User: The target is the methylamine utilization protein from Gammaproteobacteria, and the binder is a nanobody. Residues are numbered sequentially along each chain.
Target sequence: MLSKKSVVAGLVMMFVLTNASAADHTIMQNSKSFKLAGSQIEEMTIKAGDTIHFKNEDPFFHNIFSLSDLKTFDLGSYPAGESKAVVFDAAGEVEVECAIHPQMYLLLTVE
Starting nanobody sequence: DVQLVESGGGLVQPGGSLRLSCAASESSVPIGTVAWYRQGPGEQRELVAVISRKGSSKYADSVKGRFTISRDNAKNMVYLLMSNLRPEDTAVYYCNRYLGTPWGQGTQVTVSS

The two are predicted to dock like this:
Amino acid sequence: MLSKKSVVAGLVMMFVLTNASAADHTIMQNSKSFKLAGSQIEEMTIKAGDTIHFKNEDPFFHNIFSLSDLKTFDLGSYPAGESKAVVFDAAGEVEVECAIHPQMYLLLTVE
Amino acid sequence: DVQLVESGGGLVQPGGSLRLSCAASESSVPIGTVAWYRQGPGEQRELVAVISRKGSSKYADSVKGRFTISRDNAKNMVYLLMSNLRPEDTAVYYCNRYLGTPWGQGTQVTVSS
Repeated sequence: MLSKKSVVAGLVMMFVLTNASAADHTIMQNSKSFKLAGSQIEEMTIKAGDTIHFKNEDPFFHNIFSLSDLKTFDLGSYPAGESKAVVFDAAGEVEVECAIHPQMYLLLTVE
Repeated sequence: DVQLVESGGGLVQPGGSLRLSCAASESSVPIGTVAWYRQGPGEQRELVAVISRKGSSKYADSVKGRFTISRDNAKNMVYLLMSNLRPEDTAVYYCNRYLGTPWGQGTQVTVSS
């Protein structure tokens, strides 16, 4: 009397822990506005740990600063063609502005 | 170009309170980060308080716990509530965009000893 015992294949749930790599974003300062991929923006969402590179693409000086509690900074003035980078490590909101051009405003949501 | 106009200064006794107002003239565009500064007799202008568009605020150590900066974005107004005033608070008070120029005429606050 031959009975084949069924082998119950155990379900191995493999938890794939994907470590999201920190991303680099480029925001252009052009025509006295913040632009992402050529489009003017006033809001942007990024992940904690991401870096934003603010590149001056105008023929005059720009600045970036923030007085947000989450991240306070002022990176001074910089001429055409230069970039400034900021790392955003903490979840929350950060307001980024240009001290030279008051219409320039960007609300970052860091998740 | 939003012009900011200070008001609400006056003569007040030590320990008194006063509220200063900072109005954006006729613009419907929300003001960004706004700061109050002051300049006492023979002194350099100093930062007193600052408030971001979304309401994040910071204060000079000399006024912490006594002054409160606030804003009403629907009215495009920023306020400085000054409490427990001291003779050392006597100054011309200015509001401006943070690091902005030019300066307005300011509003005089005098705390009599």
Both the structures and the binding outcomes discussed here are computed predictions; none of them has been measured. The first step is K58Y, in CDR2 of the binder. True or false: relative to the template, which for now is the starting design, K58Y would favor binding to the target.

Expert: False; it is predicted to disfavor binding. In the template, the binder's K58 forms a salt bridge with the target's D69, hydrogen-bonds to T72 and lies against L67 and T72. Y58 still rests on L67 and D69, and its side chain hydrogen-bonds to D69 and to the backbone of L67, but the salt bridge and both T72 contacts are gone. A likely reason is that tyrosine carries no positive charge to pair with the acidic D69, and its hydrogen bonds don't make up for that. The template keeps K58.

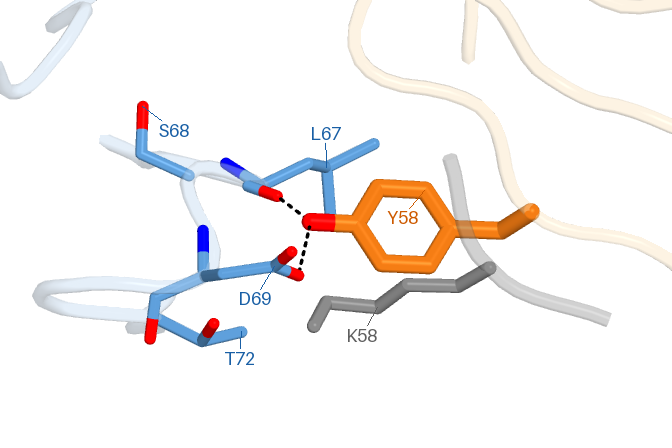
K58Y in close-up, with the old side chain in gray, the new one in orange and target residues L67, S68, D69 and T72 in blue. In every panel, a dashed line is a polar contact in that particular model; the text counts only contacts that most of the models share.

User: The next step stays in CDR2 with K54L. K54 forms a salt bridge with the target's E93, and its backbone hydrogen-bonds to E95. How should the K54L variant be ranked against the template in binding the target?

Expert: Above the template, by prediction. L54 gives up the salt bridge with E93, yet it keeps the backbone hydrogen bond to E95 and still nestles against E95 and L107 of the target. There are losses elsewhere too: the binder's T33 no longer makes its backbone hydrogen bond to E97, K58 no longer touches T72, and Y98 moves off L67. The contact list alone would not forecast a gain. One inference is that the salt bridge to E93 is worth little overall, while contact with L107 suits a greasy side chain. L54 joins the template.

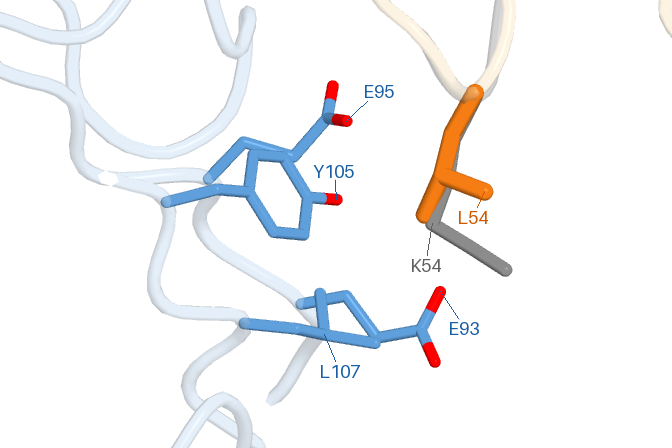
K54L in close-up, with target residues E93, E95, Y105 and L107.

User: With L54 in place, the third step is S56L, also in CDR2. S56 only grazes the target's L67, S68 and E95. Evaluate the effect of S56L on the affinity of the binder for the target.

Expert: Predicted affinity decreases. L56 does settle against the target's S68, and two contacts return elsewhere: the backbone hydrogen bond from the binder's T33 to E97, and Y98 against L67. So the contacts improve on paper while the prediction gets worse, and they don't explain the result. A tentative inference is that a bulky, greasy side chain gains little beside the polar S68. S56 stays in the template.

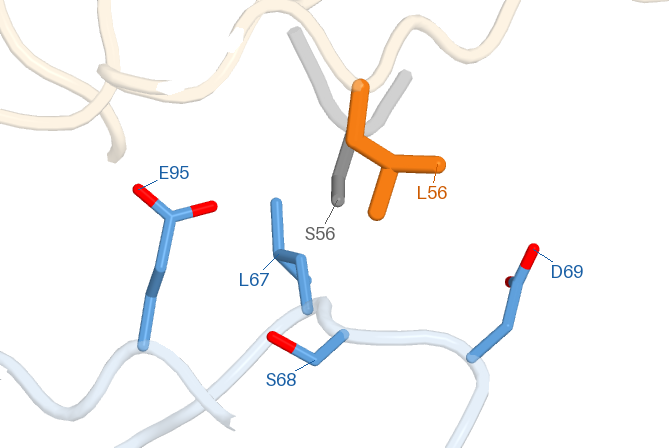
S56L in close-up, with target residues L67, S68, D69 and E95.

User: The fourth step moves to CDR1 with T33N. In the template, the side chain of T33 hydrogen-bonds to the target's E97. I wonder if you could help me understand the effect of T33N on how well the binder recognises the target.

Expert: Recognition is predicted to suffer. N33 leans on the target's F65 but no longer hydrogen-bonds to E97. Nearby, L54 loses its backbone hydrogen bond to E95. There are gains as well: S52 reaches L67, the backbone of R53 hydrogen-bonds to E97, and L54 touches Y105. The likeliest reason for the decline is the lost hydrogen bond from position 33 to E97, since asparagine is polar but does not recover it here. T33 stays.

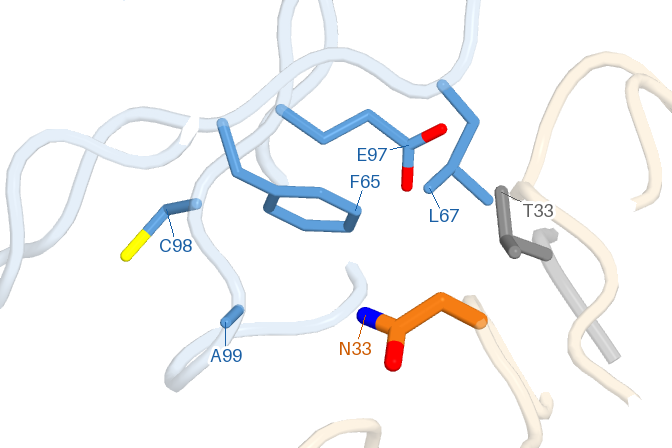
T33N in close-up, with target residues F65, L67, E97, C98 and A99.

User: The fifth step tries a smaller residue at the same position, T33S. True or false: relative to the template, T33S would favor binding to the target.

Expert: True, according to the prediction. S33 keeps the side-chain hydrogen bond to the target's E97 and adds a second one from its own backbone. The binder's Y98 also comes back into contact with L67. Serine has the same hydroxyl group as threonine without the extra methyl, so a reasonable inference is that the smaller side chain lets the loop sit closer to E97. S33 joins L54 in the template.

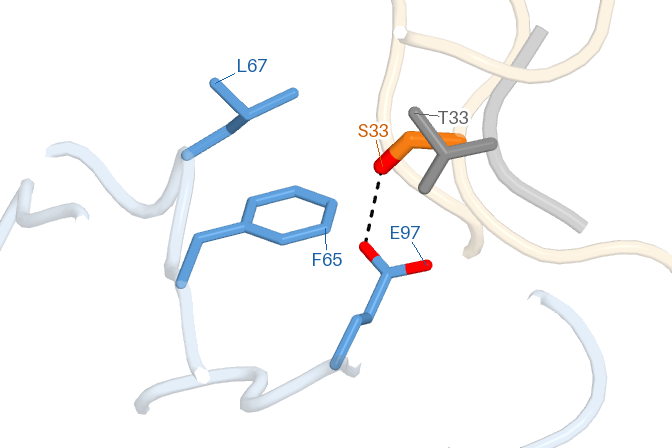
T33S in close-up, with target residues F65, L67 and E97.

User: The template now carries S33 and L54. The sixth step is V50Q, in CDR2, where V50 sits against the target's L67. How should the V50Q variant be ranked against the template in binding the target?

Expert: About level with the template, by prediction. Q50 keeps the contact with L67. Around it, S33 also touches L67 and the side chain of R97 hydrogen-bonds to the backbone of the target's A99, but K58 loses its salt bridge with D69. These gains and losses may roughly cancel. Glutamine is longer and polar, yet it still covers L67, so this spot appears to tolerate either side chain. V50 stays.

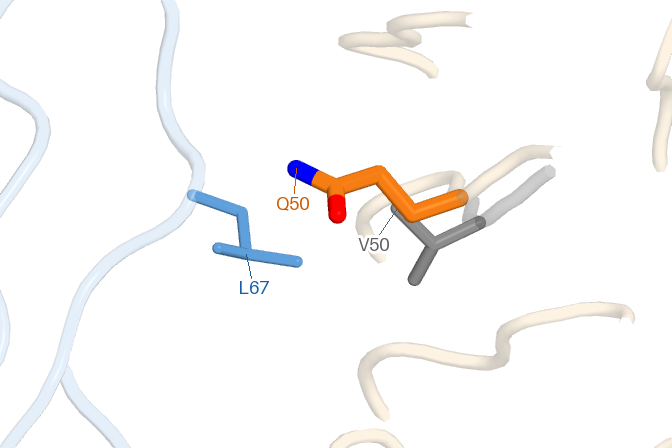
V50Q in close-up, with target residue L67.

User: The seventh step returns to position 56 with S56V, a smaller greasy residue than leucine. Evaluate the effect of S56V on the affinity of the binder for the target.

Expert: No discernible effect on affinity is predicted. S56 lies at the fringe of the interface, only brushing the target's L67, S68, D69 and E95, and V56 brushes the same four residues just as lightly. With so little contact before or after, there is little for the change to act on. S56 remains in the template.

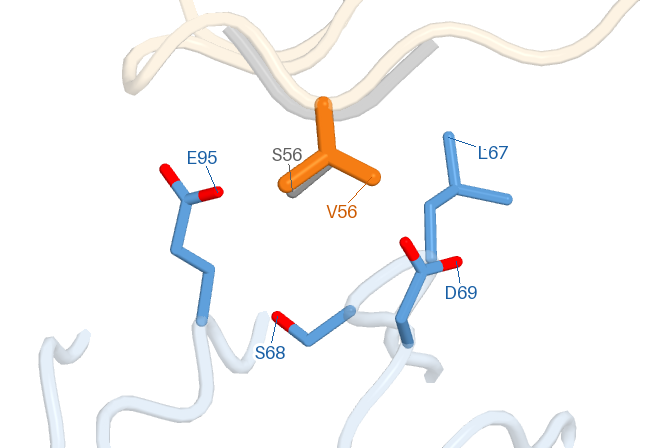
S56V in close-up, with target residues L67, S68, D69 and E95.

User: The eighth step puts a positive charge back at position 54 with L54R. I wonder if you could help me understand the effect of L54R on how well the binder recognises the target.

Expert: Recognition is predicted to look essentially the same. R54 forms a salt bridge with the target's E93 and keeps everything L54 has: the backbone hydrogen bond to E95 and the contacts with E95 and L107. Even so, the extra salt bridge brings no predicted gain. That fits the earlier inference from K54L that pairing with E93 adds little overall, perhaps because the charged groups must give up water to meet. L54 stays.

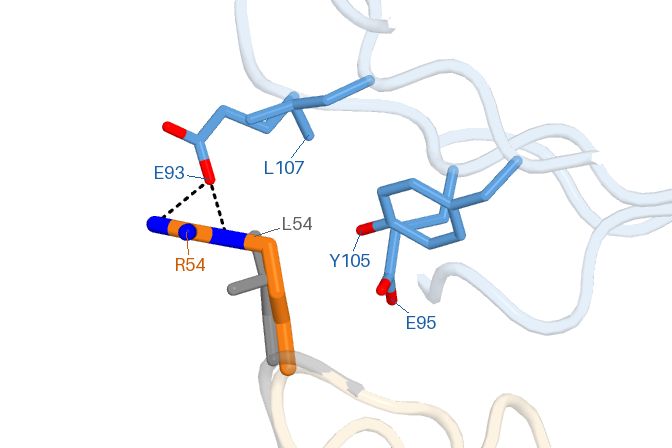
L54R in close-up, with target residues E93, E95, Y105 and L107.

User: The ninth step is K58V. K58 currently touches the target's L67 and forms a salt bridge with D69. True or false: relative to the template, K58V would favor binding to the target.

Expert: False; it is predicted to disfavor binding. V58 makes no lasting contact with the target, so both the salt bridge with D69 and the contact with L67 disappear. Valine is short and uncharged, and the plain inference is that it can neither reach as lysine does nor pair with D69. K58Y also lost the salt bridge and was also predicted to be worse, so the two results agree. K58 stays.

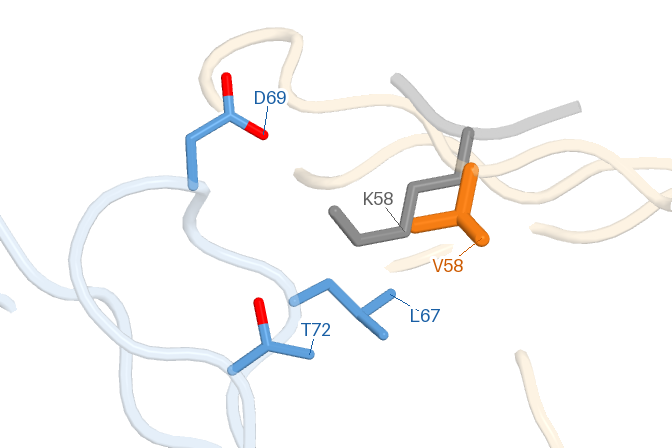
K58V in close-up, with target residues L67, D69 and T72.

User: The tenth step goes to CDR3 with L99D. L99 rests against the target's A99. How should the L99D variant be ranked against the template in binding the target?

Expert: Below the template, by prediction. D99 loses the contact with the target's A99 and places a negative charge close to the target's D74, which is negative too. The probable reason is twofold: a small greasy contact is lost, and two like charges are brought near each other. L99 stays.

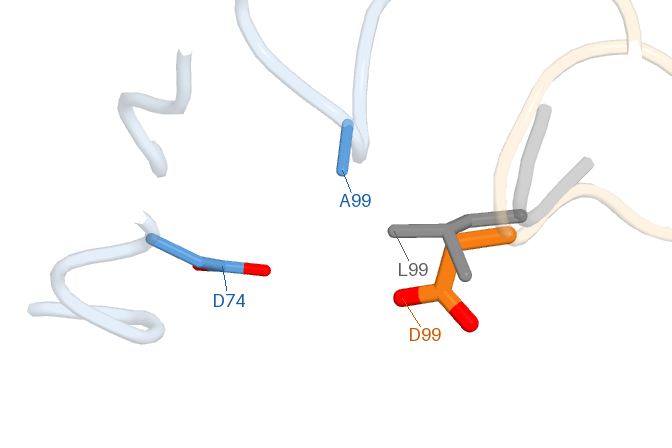
L99D in close-up, with target residues D74 and A99.

User: The eleventh step tries a polar residue at position 56, S56N. Evaluate the effect of S56N on the affinity of the binder for the target.

Expert: No discernible effect on affinity is predicted. N56 does engage the target more than S56: it rests on S68, and its side chain hydrogen-bonds to E95 and to the backbone of D69. Those hydrogen bonds don't translate into a predicted gain. One inference is that, at the rim of an interface, they merely replace hydrogen bonds with water. S56 stays.

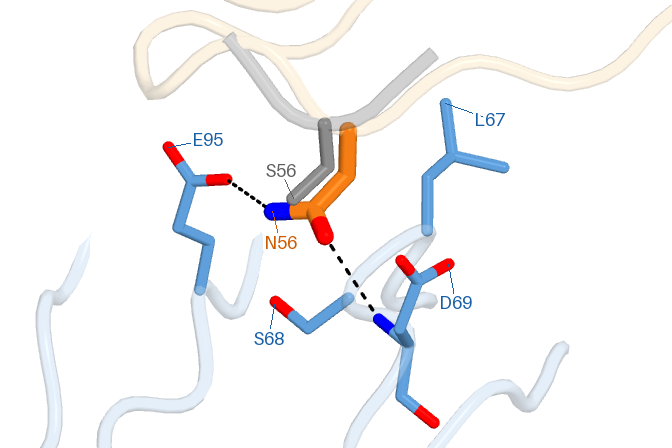
S56N in close-up, with target residues L67, S68, D69 and E95.

User: The twelfth step is R53V, in CDR2, where R53 lies against the target's Y105. I wonder if you could help me understand the effect of R53V on how well the binder recognises the target.

Expert: Recognition is predicted to suffer. V53 still touches Y105, and the binder's K58 even picks up a contact with T72, so the listed contacts don't account for the decline. A cautious inference is that arginine's positive charge suits a target surface rich in glutamates, even though no salt bridge is seen at this position. R53 stays.

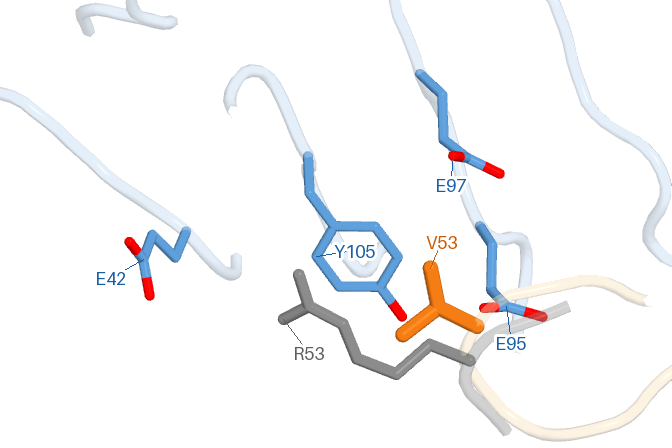
R53V in close-up, with target residues E42, E95, E97 and Y105.

User: The thirteenth step is L99M, back in CDR3. True or false: relative to the template, L99M would favor binding to the target.

Expert: False; binding is predicted to be unaffected. M99 keeps the contact with the target's A99 that L99 makes. Methionine and leucine are similar in size and both greasy, so one plausibly stands in for the other. Unlike L99D, this mutation brings no charge near the target's D74. L99 stays.

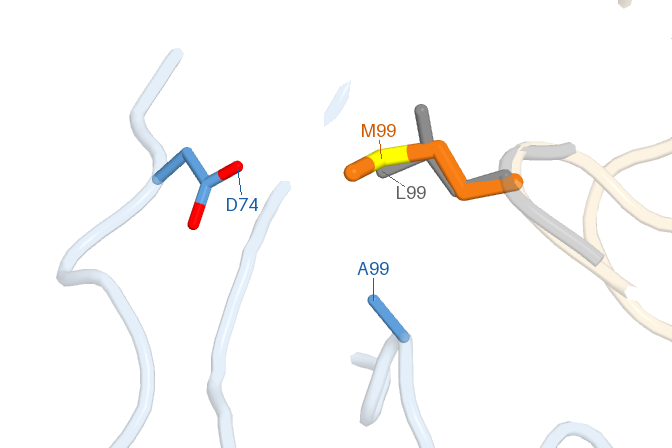
L99M in close-up, with target residues D74 and A99.

User: The fourteenth step is S52P, in CDR2. The side chain of S52 hydrogen-bonds to the target's E95. How should the S52P variant be ranked against the template in binding the target?

Expert: Below the template, by prediction. P52 merely skims E95, and the hydrogen bond is gone. Proline's side chain has no group that can form one, which is the simplest explanation; its rigidity might also disturb the loop, though the contacts don't show that. S52 stays.

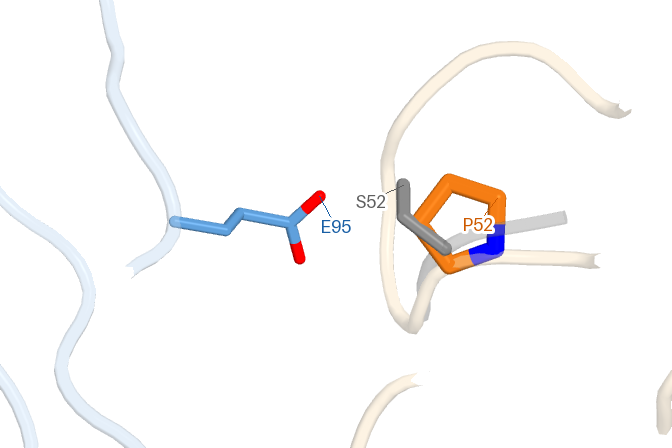
S52P in close-up, with target residue E95.

User: The fifteenth step is R53I, a slightly larger greasy residue than the valine tried earlier at that position. Evaluate the effect of R53I on the affinity of the binder for the target.

Expert: Predicted affinity decreases, and by a large margin. I53 still touches the target's Y105, and K58 again gains a contact with T72, but S33 loses its backbone hydrogen bond to E97. That one loss hardly seems enough to explain so large a drop. As with R53V, the missing positive charge is a plausible part of the cause, but why isoleucine fares so badly remains unclear. R53 stays.

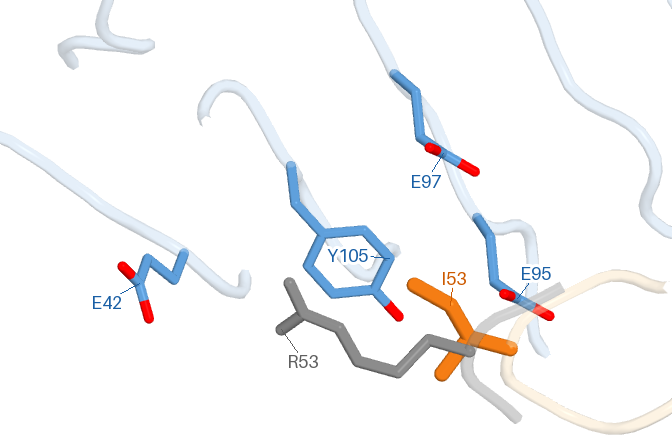
R53I in close-up, with target residues E42, E95, E97 and Y105.

User: The sixteenth step is G32Y, in CDR1. G32 has no side chain and makes only slight contact with the target's E97. I wonder if you could help me understand the effect of G32Y on how well the binder recognises the target.

Expert: Recognition is predicted to improve. Y32 lies against the target's Q103 and Y105, where glycine has nothing to offer. The likely reason is that a large aromatic side chain adds contact area, and the target's own Y105 makes a suitable partner for it. Y32 joins the template.

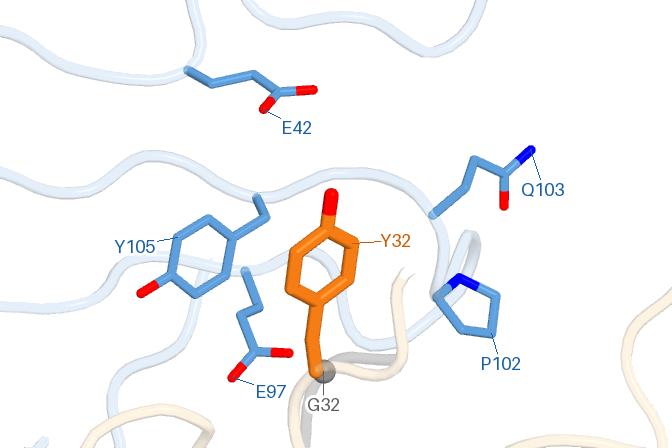
G32Y in close-up, with target residues E42, E97, P102, Q103 and Y105.

User: That was the last step. Which design comes out best, and how does it compare with the start?

Expert: The best is the current template, which carries G32Y, T33S and K54L. It is predicted to bind far better than the starting design, and its modelled interface is a confident one, though whether it really binds is unknown.
Final nanobody sequence: DVQLVESGGGLVQPGGSLRLSCAASESSVPIYSVAWYRQGPGEQRELVAVISRLGSSKYADSVKGRFTISRDNAKNMVYLLMSNLRPEDTAVYYCNRYLGTPWGQGTQVTVSS

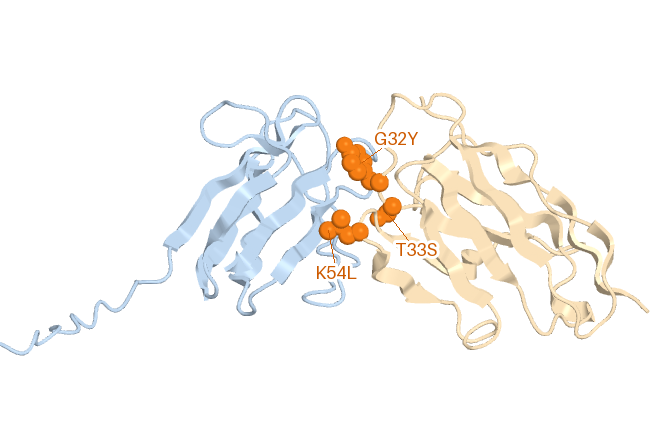
The whole final complex, with the target in pale blue, the binder in pale orange and the side chains that differ from the start as orange spheres.

User: What does this target want from a binder?

Expert: The predictions favor a nanobody that meets the target's glutamates and D69 with hydrogen bonds and positive charge, and covers its greasy and aromatic patches.

In CDR1, position 33 wants a small hydroxyl residue that hydrogen-bonds to E97: serine is favored over threonine, and asparagine is disfavored. Next to it, position 32 benefits from tyrosine against Q103 and Y105, though no other large residue was tried there.

In CDR2, position 58 should stay lysine, which pairs with D69; tyrosine and valine both lose that salt bridge. Position 53 should stay arginine, since valine and especially isoleucine are disfavored, for reasons the contacts leave open. Position 52 needs a side chain that can hydrogen-bond to E95, as serine does, and proline cannot. Position 54 accepts leucine or arginine about equally, with leucine favored over the original lysine, so a salt bridge to E93 is not a goal in itself. Position 50 covers L67 equally well with valine or glutamine. Position 56 matters little: serine, valine and asparagine come out level, but leucine is disfavored.

In CDR3, position 99 wants a greasy side chain against the target's A99, either leucine or methionine, and not a negative charge near D74. R97 touches P102 and Y98 covers F65 and L67, but neither was varied, so their importance is untested.

The broader lesson is that counting contacts is not enough. S56N gains hydrogen bonds and L54R gains a salt bridge without any predicted benefit, while K54L gives up a salt bridge and is still predicted to bind better.